Shaping a nanobody against a Secundilactobacillus MIP18 family-like protein

The target, a MIP18 family-like domain-containing protein from Secundilactobacillus, is represented by this sequence: MTDETLLKAIQDQLQTVYEPQLMVDVYNLGLIYDITVAAGHCYITMTLPSMGCGCVPQVTDNVQQVCNQVDGISQTTVAVVWQPAWTPAKMNRIARITMQTNRG

The starting binder is a nanobody of 117 residues: QVQLVESGGGLVQSGDSLRLSCTASGRPVSDLVMGWYRQAPGKRRELVADIERDGDINYADSVKGRFTISRDNTKDTVYLQMNSLKPEDTAVYYCNAFAYESLSIYWGKGTQVTVSS

Here is the predicted structure of the unmutated complex.
Amino acid sequence: MTDETLLKAIQDQLQTVYEPQLMVDVYNLGLIYDITVAAGHCYITMTLPSMGCGCVPQVTDNVQQVCNQVDGISQTTVAVVWQPAWTPAKMNRIARITMQTNRG
Amino acid sequence: QVQLVESGGGLVQSGDSLRLSCTASGRPVSDLVMGWYRQAPGKRRELVADIERDGDINYADSVKGRFTISRDNTKDTVYLQMNSLKPEDTAVYYCNAFAYESLSIYWGKGTQVTVSS
Repeated sequence: MTDETLLKAIQDQLQTVYEPQLMVDVYNLGLIYDITVAAGHCYITMTLPSMGCGCVPQVTDNVQQVCNQVDGISQTTVAVVWQPAWTPAKMNRIARITMQTNRG
Repeated sequence: QVQLVESGGGLVQSGDSLRLSCTASGRPVSDLVMGWYRQAPGKRRELVADIERDGDINYADSVKGRFTISRDNTKDTVYLQMNSLKPEDTAVYYCNAFAYESLSIYWGKGTQVTVSS
């Protein structure tokens, strides 16, 4: 399996993991800082909107679970970092539109 | 706080053009993502077009080539030029503003566009 194919599949899976306060997925929010795959092991570096969120274990467990579902991935390590801090400006257009339409 | 007032809707024939205007107050439009959404009866509200603070523009596939969004920062006004209108474009059109720093979403009251065949 090519690295490009694995990366795309991982990116697709990450779009199914929601940040619980904003109800938008972690990928389109810009919370995923790096995705690296080596020898069937997926390494995710990510952040969350706030260090004070009690949701870190839930979100990181969900990320690990969905990435492990990708063919060619045997295990996933998720590292949470707080630098650089996330800002709403890291959202892509999909995340913004999703947030704007969730209430309407 | 941002208030949005739309104008320019109406009843037109298929193939006609309309121009919608949206005037914002409370903040400069240059600080906001401005856009147009529409909602037809029984359907979900959908994006029509938006313009980012840096001027990047996006259109829904169904309106590409027919609709043009533009912004006049000196008048705090956003426009939607709608050409080659079709009955499928019939909807209430809403002006929308988004502020990244506060995640605030502002909606106008909407203006009706009706396109008869």

The site is a largely helical surface near the target's C-terminus. It offers nonpolar side chains (Pro88, Met91, Ile97, Met99) beside polar and positively charged ones (Arg93, Arg96, Gln100, Thr101, Arg103). The binder meets it with its CDR loops and some framework residues. Numbering is sequential along each chain and follows no antibody scheme.

Every structure and outcome here is computed, not measured. Each candidate is built from, and compared with, the best design so far, called the reference. Changes are always in the binder.

Introducing Glu52→Asp and Leu103→Tyr into the starting binder sharply lowers its predicted affinity. In the reference, Glu52 of CDR2 forms a salt bridge with target Arg96, and Leu103 of CDR3 rests against target Pro88 and Met99. Aspartate shortens the reach of the charge, while tyrosine adds a bulky ring. Either could hurt, but the candidate has no reliable pose to inspect.

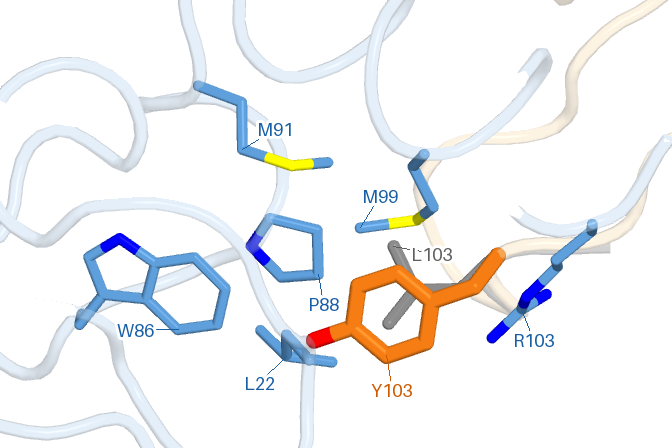
Leu103→Tyr near target Pro88, Met91 and Met99, with the old side chain gray, the new one orange and target residues blue. Here and below, any dashes link polar atoms that lie close in one sampled model; the text follows the consensus of the predictions, so the two can differ.

With Phe98→Val and Tyr100→Phe, both in CDR3, predicted binding deteriorates greatly. Phe98 lies against target Met91, Arg96, Met99 and Gln100, a span that valine is probably too small to cover. Tyr100 touches target Pro88, Met91 and Arg96 and hydrogen-bonds to that arginine, and phenylalanine lacks its hydroxyl. The pose becomes uncertain, and the two effects cannot be separated.

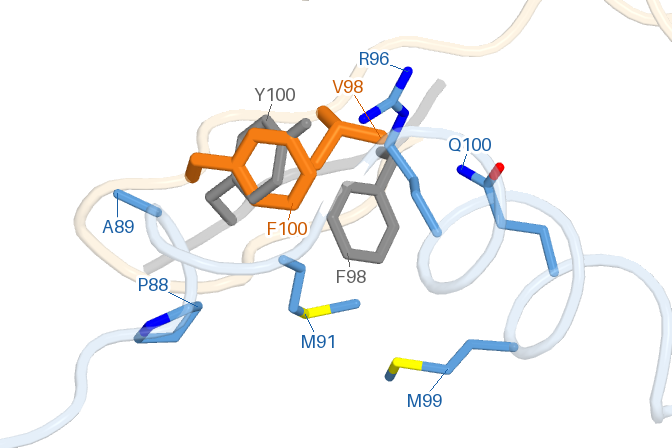
Tyr100→Phe and Phe98→Val beside target Pro88, Met91, Arg96, Met99 and Gln100.

The next candidate pairs Phe98→Thr with Leu103→Phe, and the computed verdict is strongly destabilizing. Both positions face the target's methionine-rich patch. The first becomes small and polar, and the second gains a rigid ring. No dependable pose emerges, so lost packing and crowding remain guesses.

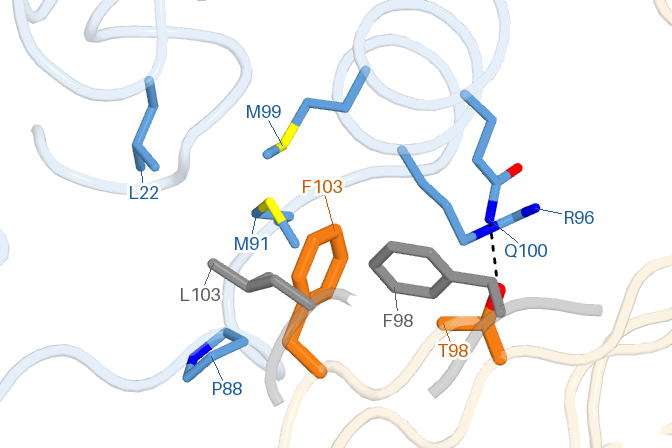
Leu103→Phe and Phe98→Thr near target Pro88, Met91, Arg96 and Met99.

Should Glu52→Ile and Ile105→Leu be adopted, the target is expected to be held much more weakly. Isoleucine cannot keep the salt bridge to target Arg96, and leucine reshapes a CDR3 side chain that leans on target Met99 and Gln100. The binder is again placed too uncertainly to explain the loss, and the starting design remains the reference.

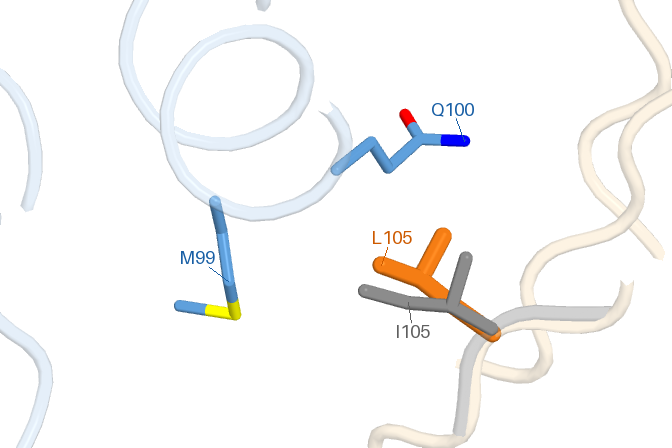
Ile105→Leu beside target Met99 and Gln100, with the candidate laid onto the reference pose.

Introducing Tyr100→Thr and Ile105→Thr greatly raises predicted affinity. Thr100 keeps only the contact with target Pro88, giving up the tyrosine's hold on Met91 and Arg96. Thr105 leaves target Met99, but lies against target Gln100 and Arg103 and hydrogen-bonds to both. A small hydroxyl-bearing side chain plausibly suits these polar neighbors better than isoleucine does.

The wider interface shifts too. Binder Tyr37, Arg45 and Glu52 gain contacts with target Gln100, Gly104 and Arg93 respectively, while binder Val33 and Asp50 let go of target Arg96. Neither threonine can be credited alone. Both are carried forward in the new reference.

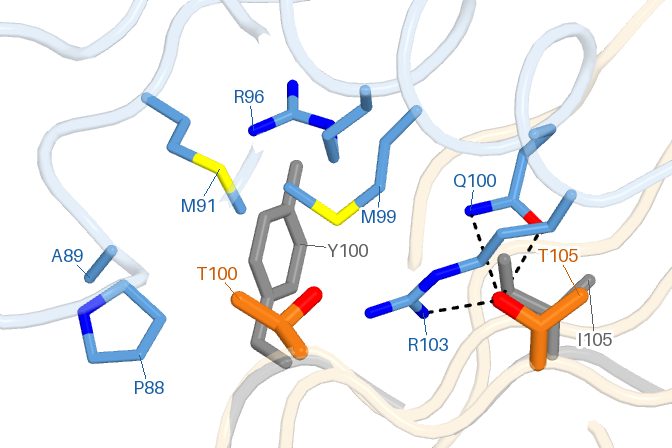
Tyr100→Thr and Ile105→Thr among target Pro88, Arg96, Gln100 and Arg103.

After Asn58→Tyr and Thr100→Leu, predicted binding deteriorates. Each new side chain keeps its predecessor's partner, target Arg93 for position 58 in CDR2 and target Pro88 for position 100. Elsewhere, binder Val33 and Asp50 return to target Arg96, while binder Tyr37 and Arg45 lose target Gln100 and Gly104. The larger side chains may be tipping the binder back toward its starting arrangement.

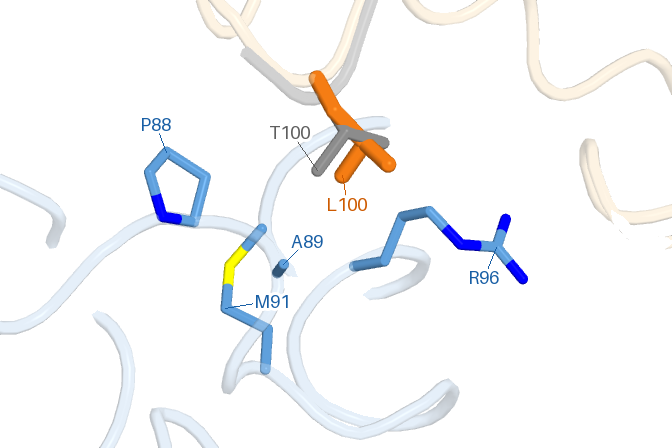
Thr100→Leu near target Pro88, Ala89, Met91 and Arg96.

For Asn58→His with Thr100→Tyr, the computed verdict is destabilizing. His58 still touches target Arg93. The restored tyrosine recovers its old contacts and hydrogen bond and also reaches target Ala89, yet the same framework contacts with target Gln100 and Gly104 disappear. A residue can touch more of the target while the design fares worse. Bulk at position 100 is a likely cause, although position 58 changes both times.

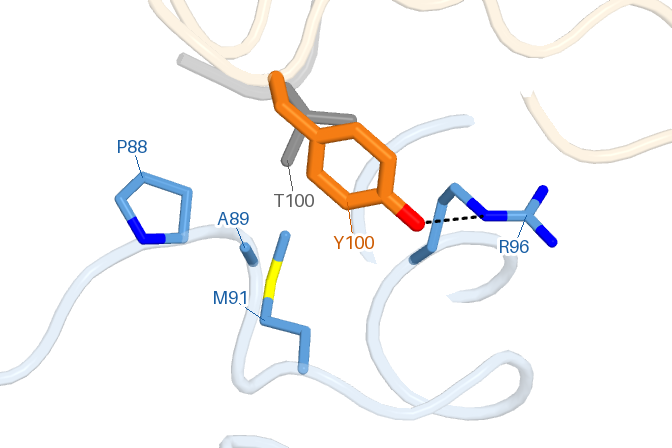
Thr100→Tyr near target Pro88, Ala89, Met91 and Arg96.

Should Glu52→Leu and Ile57→Leu be adopted, the target is expected to be held about equally tightly. Glu52 forms salt bridges with target Arg93 and Arg96 in the reference, and its CDR2 neighbor Ile57 only grazes Arg93. Neither leucine keeps a steady contact. The salt bridges may contribute little, as exposed ones often do, or the second change may compensate. The reference stays as it is.

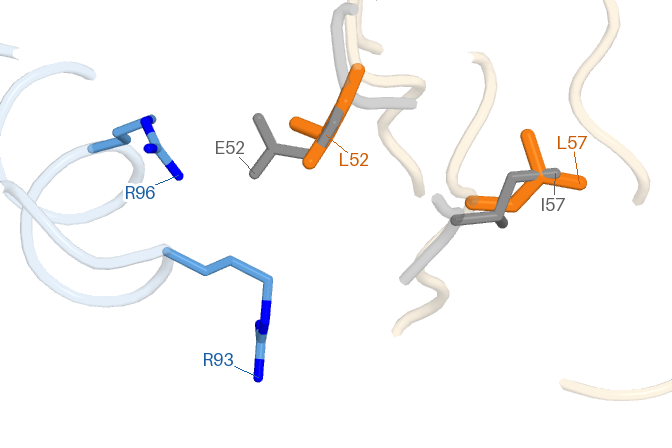
Glu52→Leu and Ile57→Leu near target Arg93 and Arg96.

Introducing Ile57→Gln and Leu103→Gln steeply lowers predicted affinity and leaves the pose unresolved. Position 57 is peripheral, but the reference's Leu103 nestles among target Leu22, Pro88, Met91 and Met99, with a backbone hydrogen bond to target Arg103. Placing a polar amide in that greasy patch is the likelier cost.

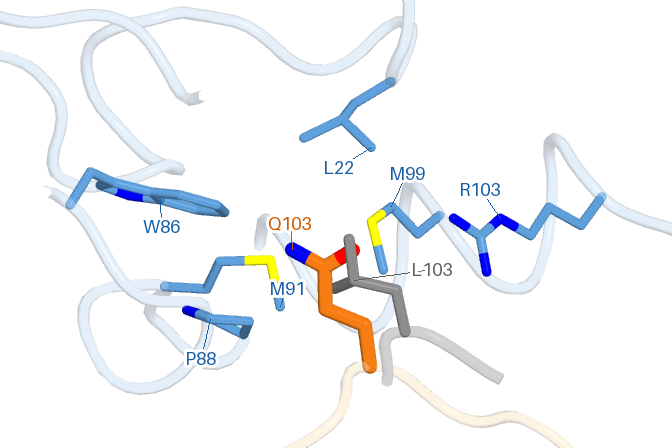
Leu103→Gln among target Leu22, Pro88, Met91 and Met99.

With Asp50→Glu and Glu52→His, predicted binding deteriorates severely. In the reference, both CDR2 acids pair with target Arg93, and Glu52 also pairs with Arg96. The changes lengthen one acid and remove the other's charge. Since leucine at position 52 is tolerated in an earlier candidate, lost charge alone is an unconvincing explanation, and there is no trustworthy pose to offer another.

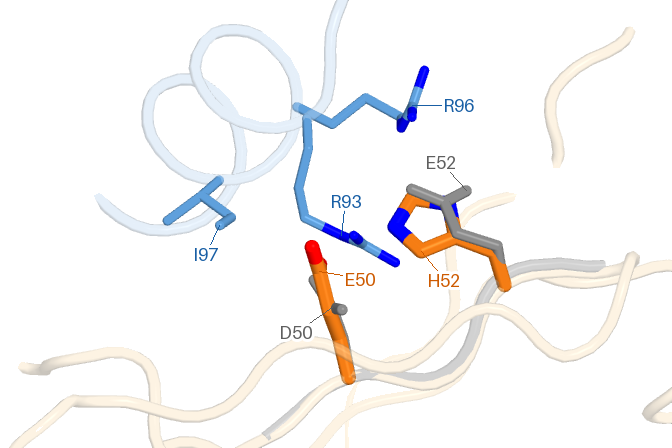
Glu52→His and Asp50→Glu near target Arg93, Arg96 and Ile97, with the candidate laid onto the reference pose.

Next come Leu103→Phe and Ser104→Ala, and the computed verdict is strongly destabilizing. Binder Ser104 only brushes target Arg103, so suspicion falls mainly on the ring that replaces leucine against the target's methionines. With no clear placement of the binder, this remains an inference.

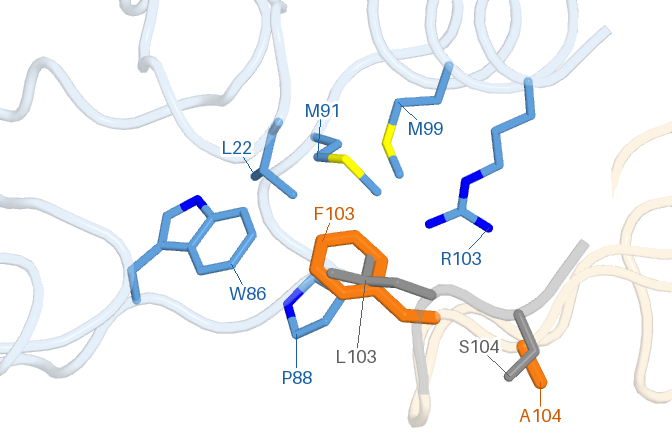
Leu103→Phe and Ser104→Ala near target Pro88, Met91, Met99 and Arg103.

Should Ile57→Leu and Thr100→Val be adopted, the target is expected to be held more tightly. Leu57 still just skims target Arg93, and Val100 rests on target Pro88 as threonine does, so the contacts do not explain the gain. Valine keeps threonine's size and branching but swaps the hydroxyl for a methyl group, which may suit the nonpolar proline ring, though the change is not tested alone. Both changes enter the new reference.

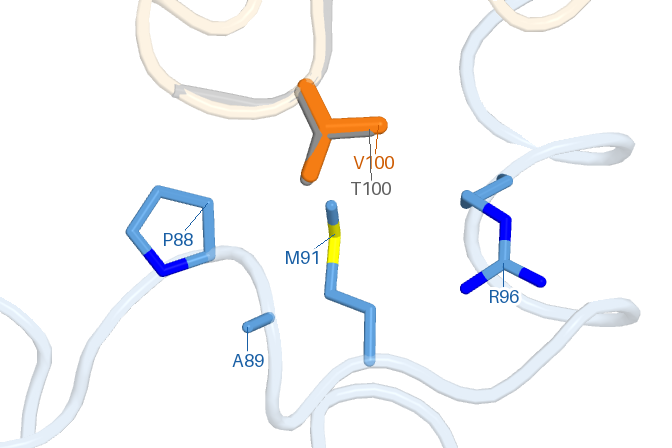
Thr100→Val near target Pro88, Ala89, Met91 and Arg96.

Introducing Glu52→Asn and Phe98→Tyr sharply lowers predicted affinity, and no convincing pose is found. Asparagine cannot form salt bridges with target Arg93 and Arg96. Tyrosine adds a hydroxyl to the ring lying against target Met91, Arg96, Met99 and Gln100, where it may lack room or a partner.

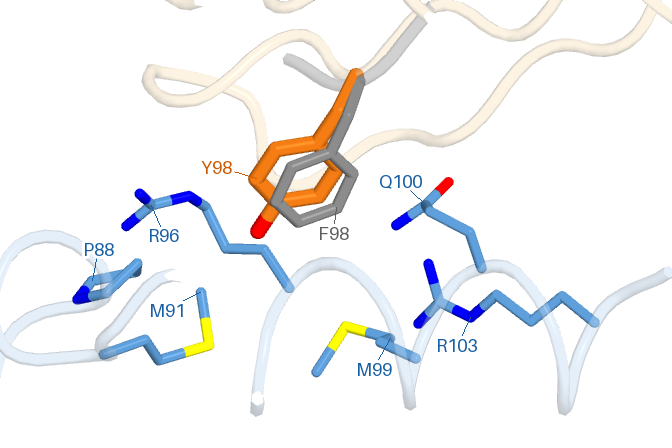
Phe98→Tyr among target Met91, Arg96, Met99 and Gln100, with the candidate laid onto the reference pose.

After Leu103→Asn and Ser104→Asp, predicted binding deteriorates greatly. Asn103 keeps target Pro88 and the backbone bond to target Arg103, and even adds a hydrogen bond to that arginine, but it loses target Met91 and Met99. Asp104 hardly reaches the arginine, despite its opposite charge. Binder Phe98 also loses target Met99, and binder Val100 slides from target Pro88 to Ala89. The new bond apparently cannot repay the lost nonpolar packing.

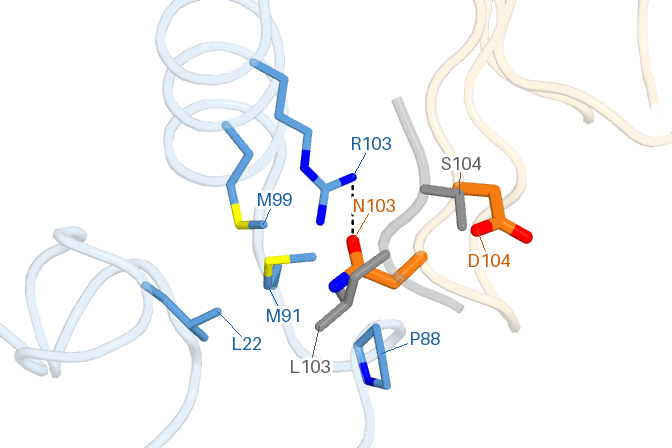
Leu103→Asn and Ser104→Asp near target Pro88, Met91, Met99 and Arg103.

For Asn58→Lys with Leu103→Phe, the computed verdict is strongly destabilizing. Lys58 adds a contact with target Ile97 but brings a positive charge beside target Arg93. Phe103 covers the nonpolar patch and reaches target Leu22, yet loses the backbone bond to target Arg103. Binder Thr105 loses its bond to the same arginine, and binder Phe98 parts from target Gln100. The ring seems to fit only by displacing its neighbors.

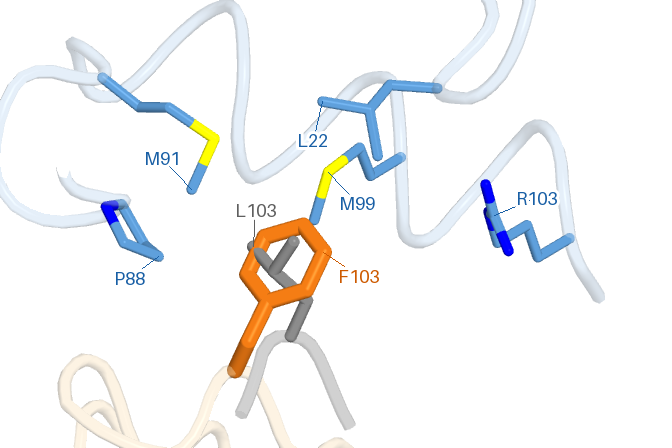
Leu103→Phe among target Leu22, Pro88, Met91, Met99 and Arg103.

Should Leu57→Gln and Leu103→Val be adopted, the target is expected to be held far more weakly. Gln57 remains at the fringe of target Arg93. Val103 touches target Pro88 and Met99 but misses Met91, and both its backbone and binder Thr105 lose their hydrogen bonds to target Arg103. Being nonpolar is apparently insufficient here, and leucine's length and shape seem to matter too.

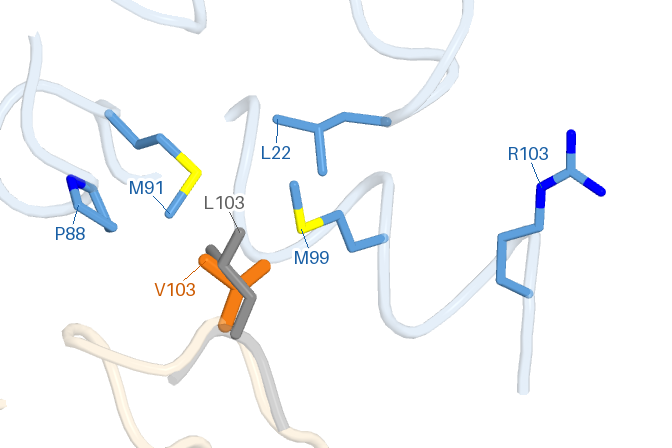
Leu103→Val near target Pro88, Met91, Met99 and Arg103.

Introducing Leu57→Ser and Leu103→Asn greatly lowers predicted affinity. Ser57 makes the same glancing contact with target Arg93. Asn103 again trades the target's methionines for a hydrogen bond to target Arg103, and binder Phe98 and Val100 shift as before. The same pattern with a different accompanying change points to asparagine as the probable cause.

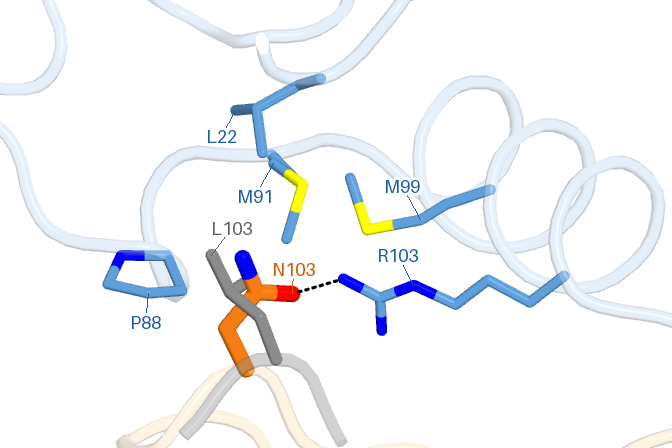
Leu103→Asn near target Pro88, Met91, Met99 and Arg103.

The best design overall carries Ile57→Leu, Tyr100→Val and Ile105→Thr. It is predicted to bind far better than the start, with a confidently modelled interface, and its sequence is: QVQLVESGGGLVQSGDSLRLSCTASGRPVSDLVMGWYRQAPGKRRELVADIERDGDLNYADSVKGRFTISRDNTKDTVYLQMNSLKPEDTAVYYCNAFAVESLSTYWGKGTQVTVSS

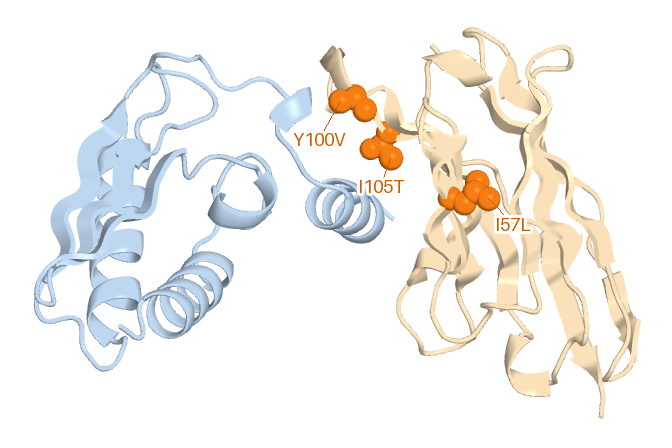
The final complex, with the target pale blue, the binder pale orange and the side chains that differ from the start as orange spheres.

For this target, the predictions favor a closely fitted nonpolar CDR3 center, with binder Phe98 and Leu103 against target Met91 and Met99. Every candidate replacing either fares far worse, whether the substitute is larger, smaller or more polar, though always alongside another change. They also favor a small, branched side chain at binder position 100, preferably valine, on target Pro88, and threonine at 105 to hydrogen-bond with target Gln100 and Arg103.

Around this center, the favored design keeps binder Asp50, Glu52 and Asp56 facing target Arg93, with Glu52 also reaching Arg96, although Glu52 appears replaceable in one pairing. Binder Tyr37, Arg45, Leu47 and Trp107 supply framework contacts along target Ile97 to Gly104, and position 57 contributes little directly. The predictions argue against bulk at binder position 100, tentatively against larger residues at 58, and against any added contact that costs the packing on the methionines.